Mutations in an antibody Fv directed at an alphaproteobacterial metal-binding protein

The surface covered by the binder consisted mainly of two helical stretches of the target, a metal-binding protein from Alphaproteobacteria, together with the neighbouring loops and the edge of a strand. It mixed nonpolar side chains with charges of both signs. The binder was an antibody Fv, whose heavy chain (HC) and light chain (LC) were each numbered sequentially. All structures and binding outcomes described here were computed, and none was measured.

Target sequence: MQNDPQSSAESELLVCVKCRRGPEAPADDRRPGRRLYDRLCALGPPAGVRLRAVECLQNCEAGCTVALRGAGRWTYVYGQLDDEAHAETLLDGAGRYHATADGLIPWRERPEHFKRNCVARVPPATFPDPLQETDQ

Starting design: VH: QVQLQESGPGLVKPSETLSLTCTVSGFSISKQLWSWIRQPPGKGLEWIGYIFSDGLTKFHSPLKSRVTISVDTSKNQFSLKLSSVTAADTAVYYCAKLPGGYDPYSTSNTYKGYWGQGTLVTVSS VL: DIQMTQSPSSLSASVGDRVTITCRASENIFNWLAWYQQKQGKAPKLLLYAGSNLEDGVPSRFSGSGSGTDYTLTISSLQPEDFATYFCQHLFKSPYTFGQGTKLEIK

Predicted complex (target, then binder):
Amino acid sequence: MQNDPQSSAESELLVCVKCRRGPEAPADDRRPGRRLYDRLCALGPPAGVRLRAVECLQNCEAGCTVALRGAGRWTYVYGQLDDEAHAETLLDGAGRYHATADGLIPWRERPEHFKRNCVARVPPATFPDPLQETDQ
Amino acid sequence: QVQLQESGPGLVKPSETLSLTCTVSGFSISKQLWSWIRQPPGKGLEWIGYIFSDGLTKFHSPLKSRVTISVDTSKNQFSLKLSSVTAADTAVYYCAKLPGGYDPYSTSNTYKGYWGQGTLVTVSS
Amino acid sequence: DIQMTQSPSSLSASVGDRVTITCRASENIFNWLAWYQQKQGKAPKLLLYAGSNLEDGVPSRFSGSGSGTDYTLTISSLQPEDFATYFCQHLFKSPYTFGQGTKLEIK
């Protein structure tokens, strides 16, 4: 997929639907990650944010895991999400994320969960090589 | 096409429990968020709470200790109980699907809001 | 809790007038705002969702604008059937509070 000017205005919230809360496997069809996804869909994302289900973000053993991404923005991965407690917090954070041009929510404006539970952040594909020397 | 209908007693004695049921027709209650709202006569609207169709609830905090919302997906219904009522709980009670929601596979009807006609509940000795 | 403040609380206008009602949220609600019309003795009727999206069957003289904390409902040419009380509601995070309402009276 190529970047286009309109896609830079859209962000995605990726939700791992396979995540579980702890080692016990759910009885069947309603893992906490899937419940989180369904509840986010019922609430609806803020303008400019698209919800997407994904099957694994490789952080499935404790808490739900999500990722926020957008063209030209840093990608953030958050873990330790609770499907009963964090759906609205996540949409609040997604809206704040989308409101930035680069995905970097000012620290004081981040939801508390986002301050403590970032698993990783990944620069946008166009991020300059910090080791490459450049002329002024 | 889509209709929400409140049902239950219109008169409730103080200290007893107000109990209402909303029947949804023309639209599946599953995977949706469902709200109760009330309006005292001549006054504004107060959101009471919602329920996800999987049973998770959120309530307006002043009412939280007295409110139960439940869902029965097999009957396509959701219900409100408000315990220990007083005259201050006299209001028109509405059930509603508030606008919003997101279905990546279908957008028909999941985004729209729907309100019941409302039912007056009077708390009187 | 997010507080919604509507203004004015009432206004009088003539048929054909342009009418503007404002709604201010105590924090950013990211366009998660609905506008309702309520006639005496009736349930609220949804006019607009997500700040500016017109509900099916609502006349095009109704429009919404705004962002962040400040939102506006506009009726471009008031009609006799537009006598009602108007409410805003945020739908960003629970509790989903309403504005106190604006009573629109015809002169």

Each variant was built on the current lead and compared with it. Residues without an HC or LC label belong to the target.

1. HC F52D/Y102T replaced two aromatic residues. HC Phe52, in CDR-H2, had rested against Arg39, Ala42 and Leu43. HC Tyr102, in CDR-H3, had lain against Cys41, Pro45 and Leu51 and hydrogen-bonded to the backbones of Cys41 and Leu51. The variant was predicted to be a far weaker binder than the current lead. It could not be placed reliably on the target, probably because small polar side chains left the nonpolar patch uncovered, although the two mutations could not be separated.

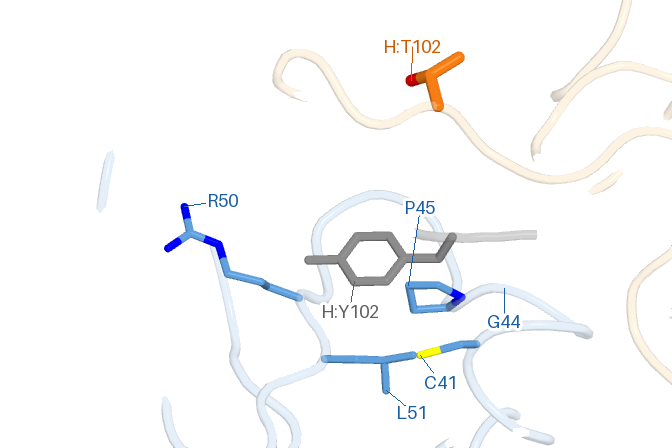
HC Y102T, with the variant laid onto the earlier pose, showing the old side chain in gray, the new one in orange, and Cys41, Gly44, Pro45, Arg50 and Leu51 in blue. In every panel, a dashed line is a polar contact in that particular model; the text goes by what most predictions agree on, which may be fewer bonds.

2. HC L33D/Y50V altered two residues that touched Leu43, of which HC Tyr50 also hydrogen-bonded to Glu88. According to the prediction, the variant bound worse than the current lead. It adopted a different pose, in which HC Asp33 formed a salt bridge with Arg108 and HC Val50 had no stable contact. A charge beside Leu43 and the loss of the ring may both have destabilised the original arrangement.

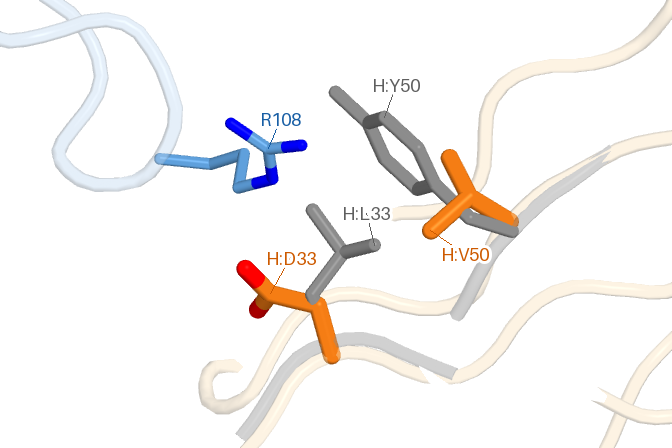
HC L33D/Y50V and Arg108, with the old binder laid onto the new pose.

3. HC Y50H exchanged the tyrosine that contacted Leu43 and Glu88 for a smaller ring. It had a neutral influence on modelled binding and was not retained. HC His50 made no persistent contact with the target, but LC Tyr96 gained a hydrogen bond to Glu88, which may have compensated.

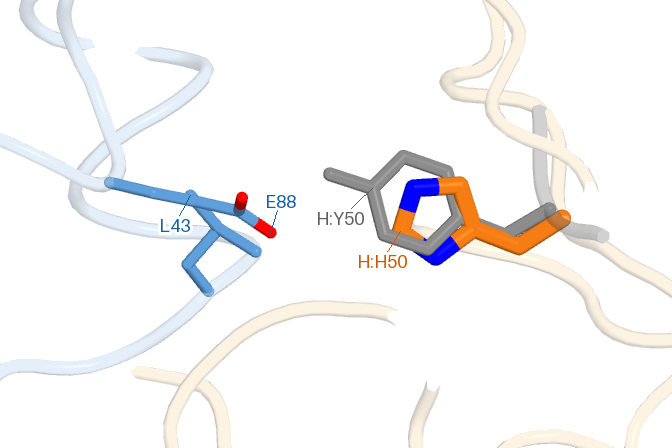
HC Y50H with Leu43 and Glu88.

4. LC F92L changed a CDR-L3 residue that lay against Asp92. Its predicted effect on binding was an improvement, and the variant became the current lead. LC Leu92 touched the same aspartate, so the contacts did not explain the gain; the smaller side chain may simply have fitted more easily.

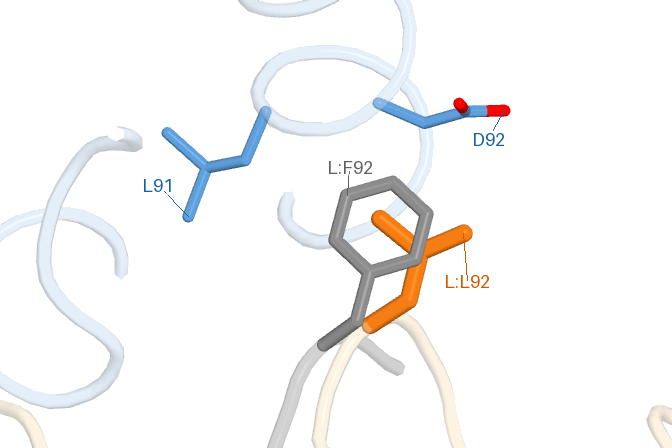
LC F92L with Leu91 and Asp92.

5. HC D54S/L56R was tried next, in CDR-H2, where HC Asp54 formed a salt bridge with Arg39 and HC Leu56 lay against Arg39 and Glu84. Binding dropped sharply in the model, and no reliable pose emerged. Removing a negative charge while adding a positive one probably made this loop a poor partner for Arg39.

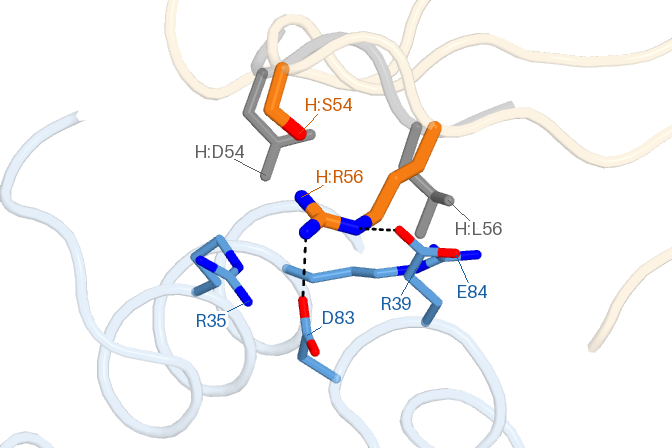
HC D54S/L56R with Arg35, Arg39, Asp83 and Glu84.

6. HC Y50V, now on its own, removed the ring that touched Leu43 and bonded to Glu88. This variant was expected to bind worse. HC Val50 made no lasting contact, and a new salt bridge between HC Lys31 and Asp38 was evidently insufficient compensation. Since histidine had been tolerated without contacting the target, a ring here may also have supported the surrounding binder residues.

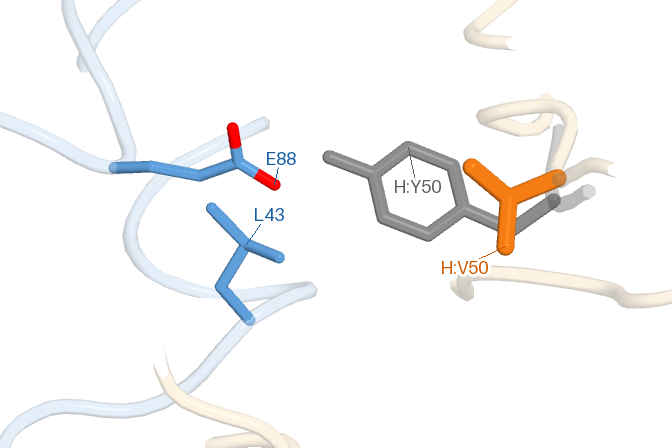
HC Y50V with Leu43 and Glu88.

7. HC L33V/LC K93R combined two conservative mutations. In the current lead, HC Leu33 only grazed Ala42 and Leu43, and LC Lys93 rested against Glu88. The variant was predicted to be a stronger binder and became the current lead. HC Val33 sat more closely against Ala42 and Leu43, while LC Arg93 formed a salt bridge with Asp92, despite approaching the like charge of Arg96. Either the snugger fit or the ion pair could have been responsible.

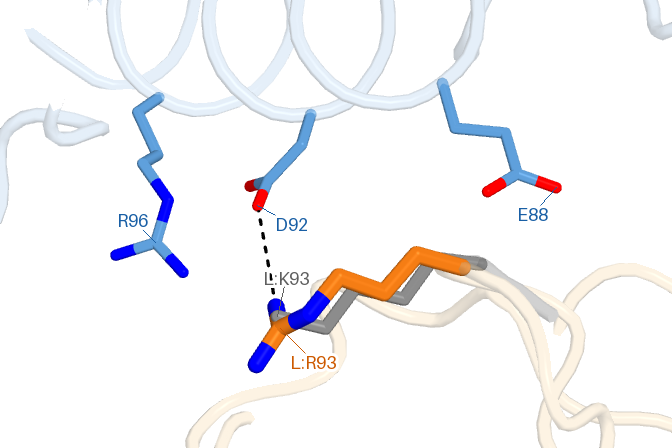
LC K93R with Glu88, Asp92 and Arg96.

8. LC W32R replaced a CDR-L1 tryptophan that covered Pro45, Pro46 and Leu91. According to the prediction, the variant bound no differently from the current lead, which was kept. LC Arg32 hydrogen-bonded to the backbone of Gly44, and this may have offset the lost nonpolar contacts.

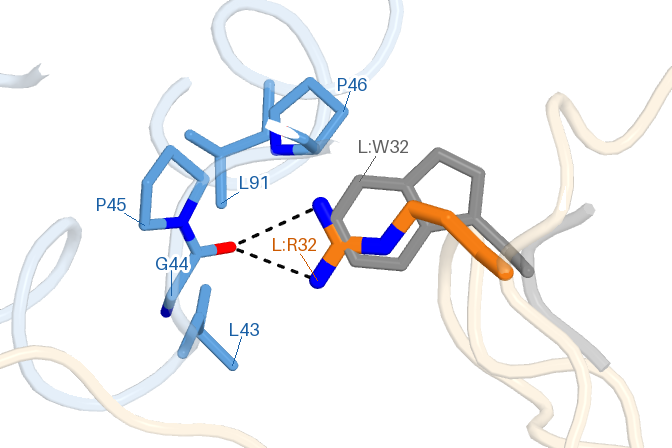
LC W32R with Leu43, Gly44, Pro45, Pro46 and Leu91.

9. HC Y102N/LC S94A affected both sides of the site. HC Tyr102 had touched Cys41, Pro45 and Leu51, with a backbone bond to Cys41, and LC Ser94 had bonded to Glu88 through both backbone and side chain. Together the mutations disfavored binding in the model. The pose shifted: HC Asn102 made a backbone bond to Pro45, and LC Ala94 kept only its backbone bond. HC Lys58 gained a salt bridge with Glu88, but LC Arg93 lost its bridge with Asp92, and contacts with Leu43 and Pro45 loosened. Loss of the ring, the serine hydroxyl or both probably accounted for the decline.

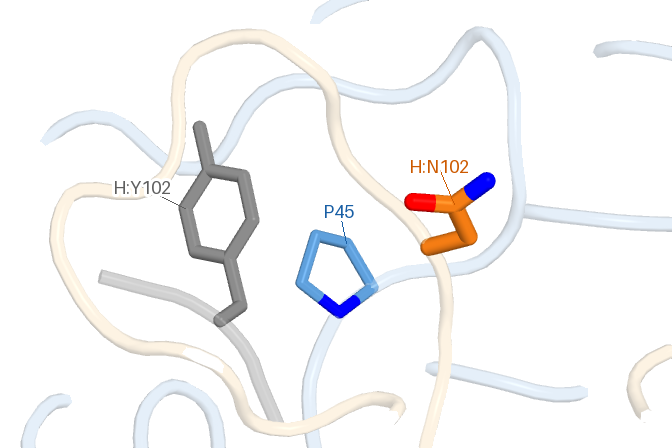
HC Y102N and Pro45, with the old binder laid onto the new pose.

10. HC D54S, taken alone, replaced the aspartate paired with Arg39. Its computed effect was a large reduction in binding. HC Ser54 still hydrogen-bonded to Arg39, although HC Lys58 lost its bond to the Glu84 backbone. A neutral hydrogen bond was apparently no substitute for the salt bridge, and this mutation could have explained much of the loss in variant 5.

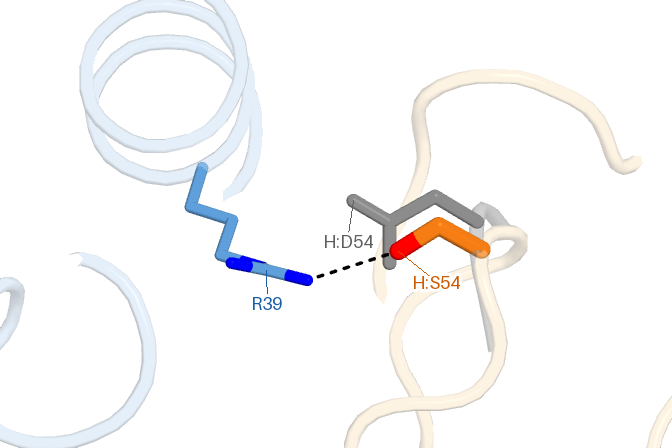
HC D54S with Arg39.

11. HC F52V/LC S94V placed valine where HC Phe52 had covered Arg39, Ala42 and Leu43 and where LC Ser94 had bonded twice to Glu88. Modelled binding dropped. HC Val52 scarcely reached Arg39 and Ala42, while LC Val94 leaned on Glu88 and kept only the backbone bond. Valine seemed too short for the first position and could not form a side-chain hydrogen bond at the second, but their shares of the loss remained unresolved.

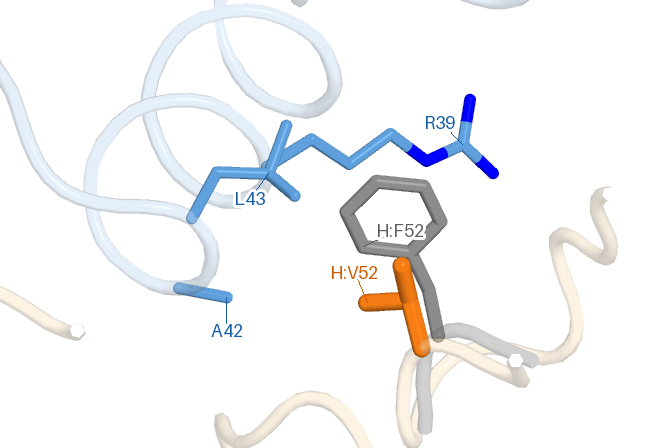
HC F52V with Arg39, Ala42 and Leu43.

12. HC Y50R/L56I changed the tyrosine contacting Leu43 and Glu88 and the leucine contacting Arg39 and Glu84. This variant was expected to bind far worse. HC Arg50 formed a salt bridge with Glu88 and HC Ile56 kept the leucine's partners, but the contact from position 50 to Leu43 and the HC Lys58 bond to Glu84 were lost. Burying a long charged side chain, or introducing a β-branch, may have disturbed CDR-H2; the contacts alone hardly explained so large a fall.

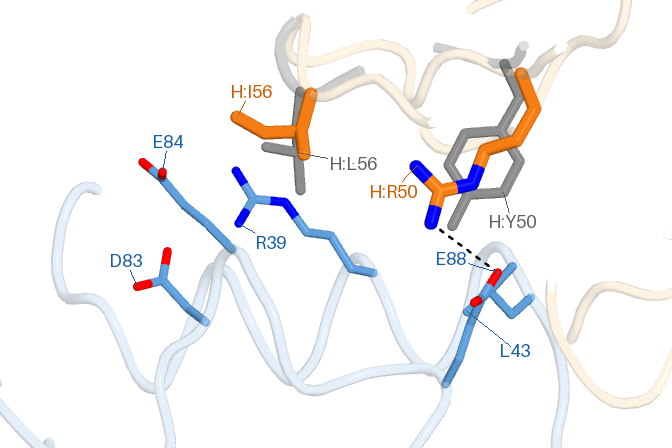
HC Y50R/L56I with Arg39, Leu43, Asp83, Glu84 and Glu88.

13. LC F30N/S94H replaced a phenylalanine lying against Arg96 and the serine bonded to Glu88. The variant was predicted to be a stronger binder and became the current lead. LC His94 preserved both hydrogen bonds and also rested against Glu88. LC Asn30 only brushed Gly95 and Arg96, but LC Asn28 gained a backbone hydrogen bond to Arg96. LC Arg93 no longer paired with Asp92 or approached Arg96, and HC Tyr50 left Leu43. Fuller engagement of Glu88, the new CDR-L1 bond or both may have outweighed the lost contacts.

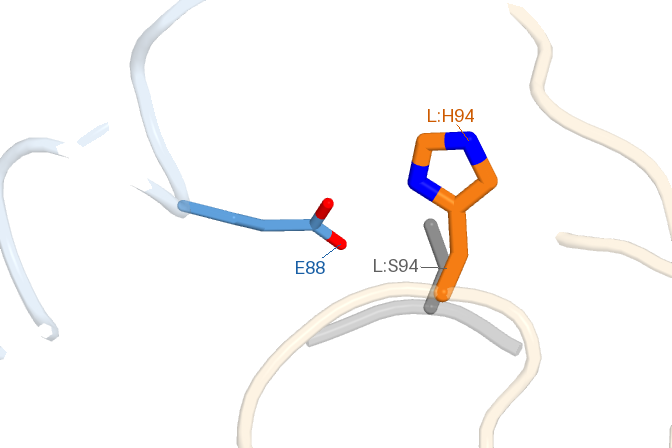
LC S94H with Glu88.

14. HC V33L/LC R93K reversed the mutations of variant 7, at residues now touching Ala42 and Leu43, and Glu88, respectively. According to the prediction, the variant bound about as well as the current lead, and it was not adopted. HC Leu33 touched only Leu43, LC Lys93 stayed against Glu88, the LC Asn28 bond disappeared, and HC Lys31 approached the like charge of Arg34. The earlier benefit of this pair therefore seemed to depend on context, perhaps because the bridge to Asp92 had already gone.

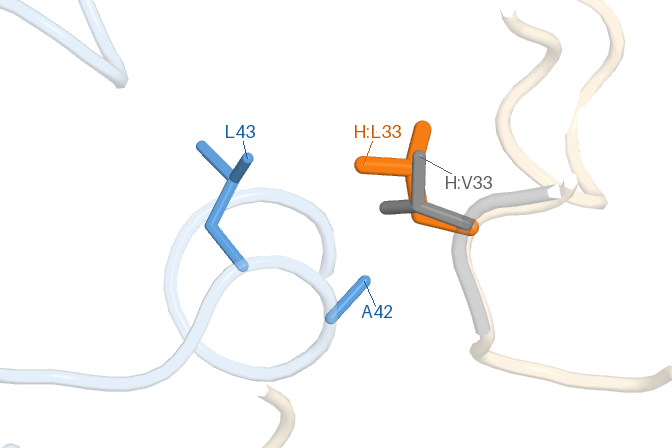
HC V33L with Ala42 and Leu43.

The best design overall was variant 13, which carried HC L33V and LC F30N/F92L/K93R/S94H. It was predicted to bind far better than the starting design, and its interface was modelled with confidence.

Final design: VH: QVQLQESGPGLVKPSETLSLTCTVSGFSISKQVWSWIRQPPGKGLEWIGYIFSDGLTKFHSPLKSRVTISVDTSKNQFSLKLSSVTAADTAVYYCAKLPGGYDPYSTSNTYKGYWGQGTLVTVSS VL: DIQMTQSPSSLSASVGDRVTITCRASENINNWLAWYQQKQGKAPKLLLYAGSNLEDGVPSRFSGSGSGTDYTLTISSLQPEDFATYFCQHLLRHPYTFGQGTKLEIK

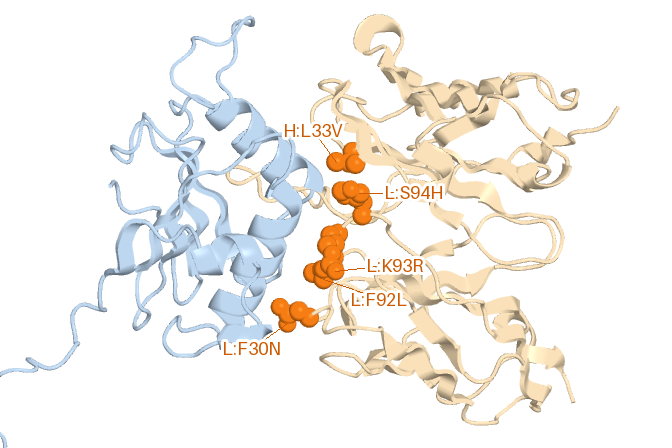
The final complex, with the target in pale blue, the binder in pale orange and the side chains that differ from the start as orange spheres.

Overall, the predictions favored a negative charge at HC 54 to pair with Arg39, the clearest single requirement. They also favored aromatic residues at HC 52 and HC 102 over the patch formed by Ala42, Leu43, Cys41, Pro45 and Leu51, although these were only ever mutated alongside other positions. Glu88 was best served by neutral hydrogen-bond donors, namely histidine at LC 94 with tyrosines at HC 50 and LC 96; histidine was also tolerated at HC 50. Leucine was preferred to phenylalanine at LC 92, and aliphatic residues suited HC 33 and HC 56, while LC 32 and LC 93 allowed some latitude. The predictions argued against neutralising HC 54 or placing valine at HC 50 and, less certainly, against shrinking HC 52 or HC 102, removing the side-chain donor at LC 94, or introducing aspartate at HC 33 or arginine at HC 50 or HC 56, even where a new salt bridge could form.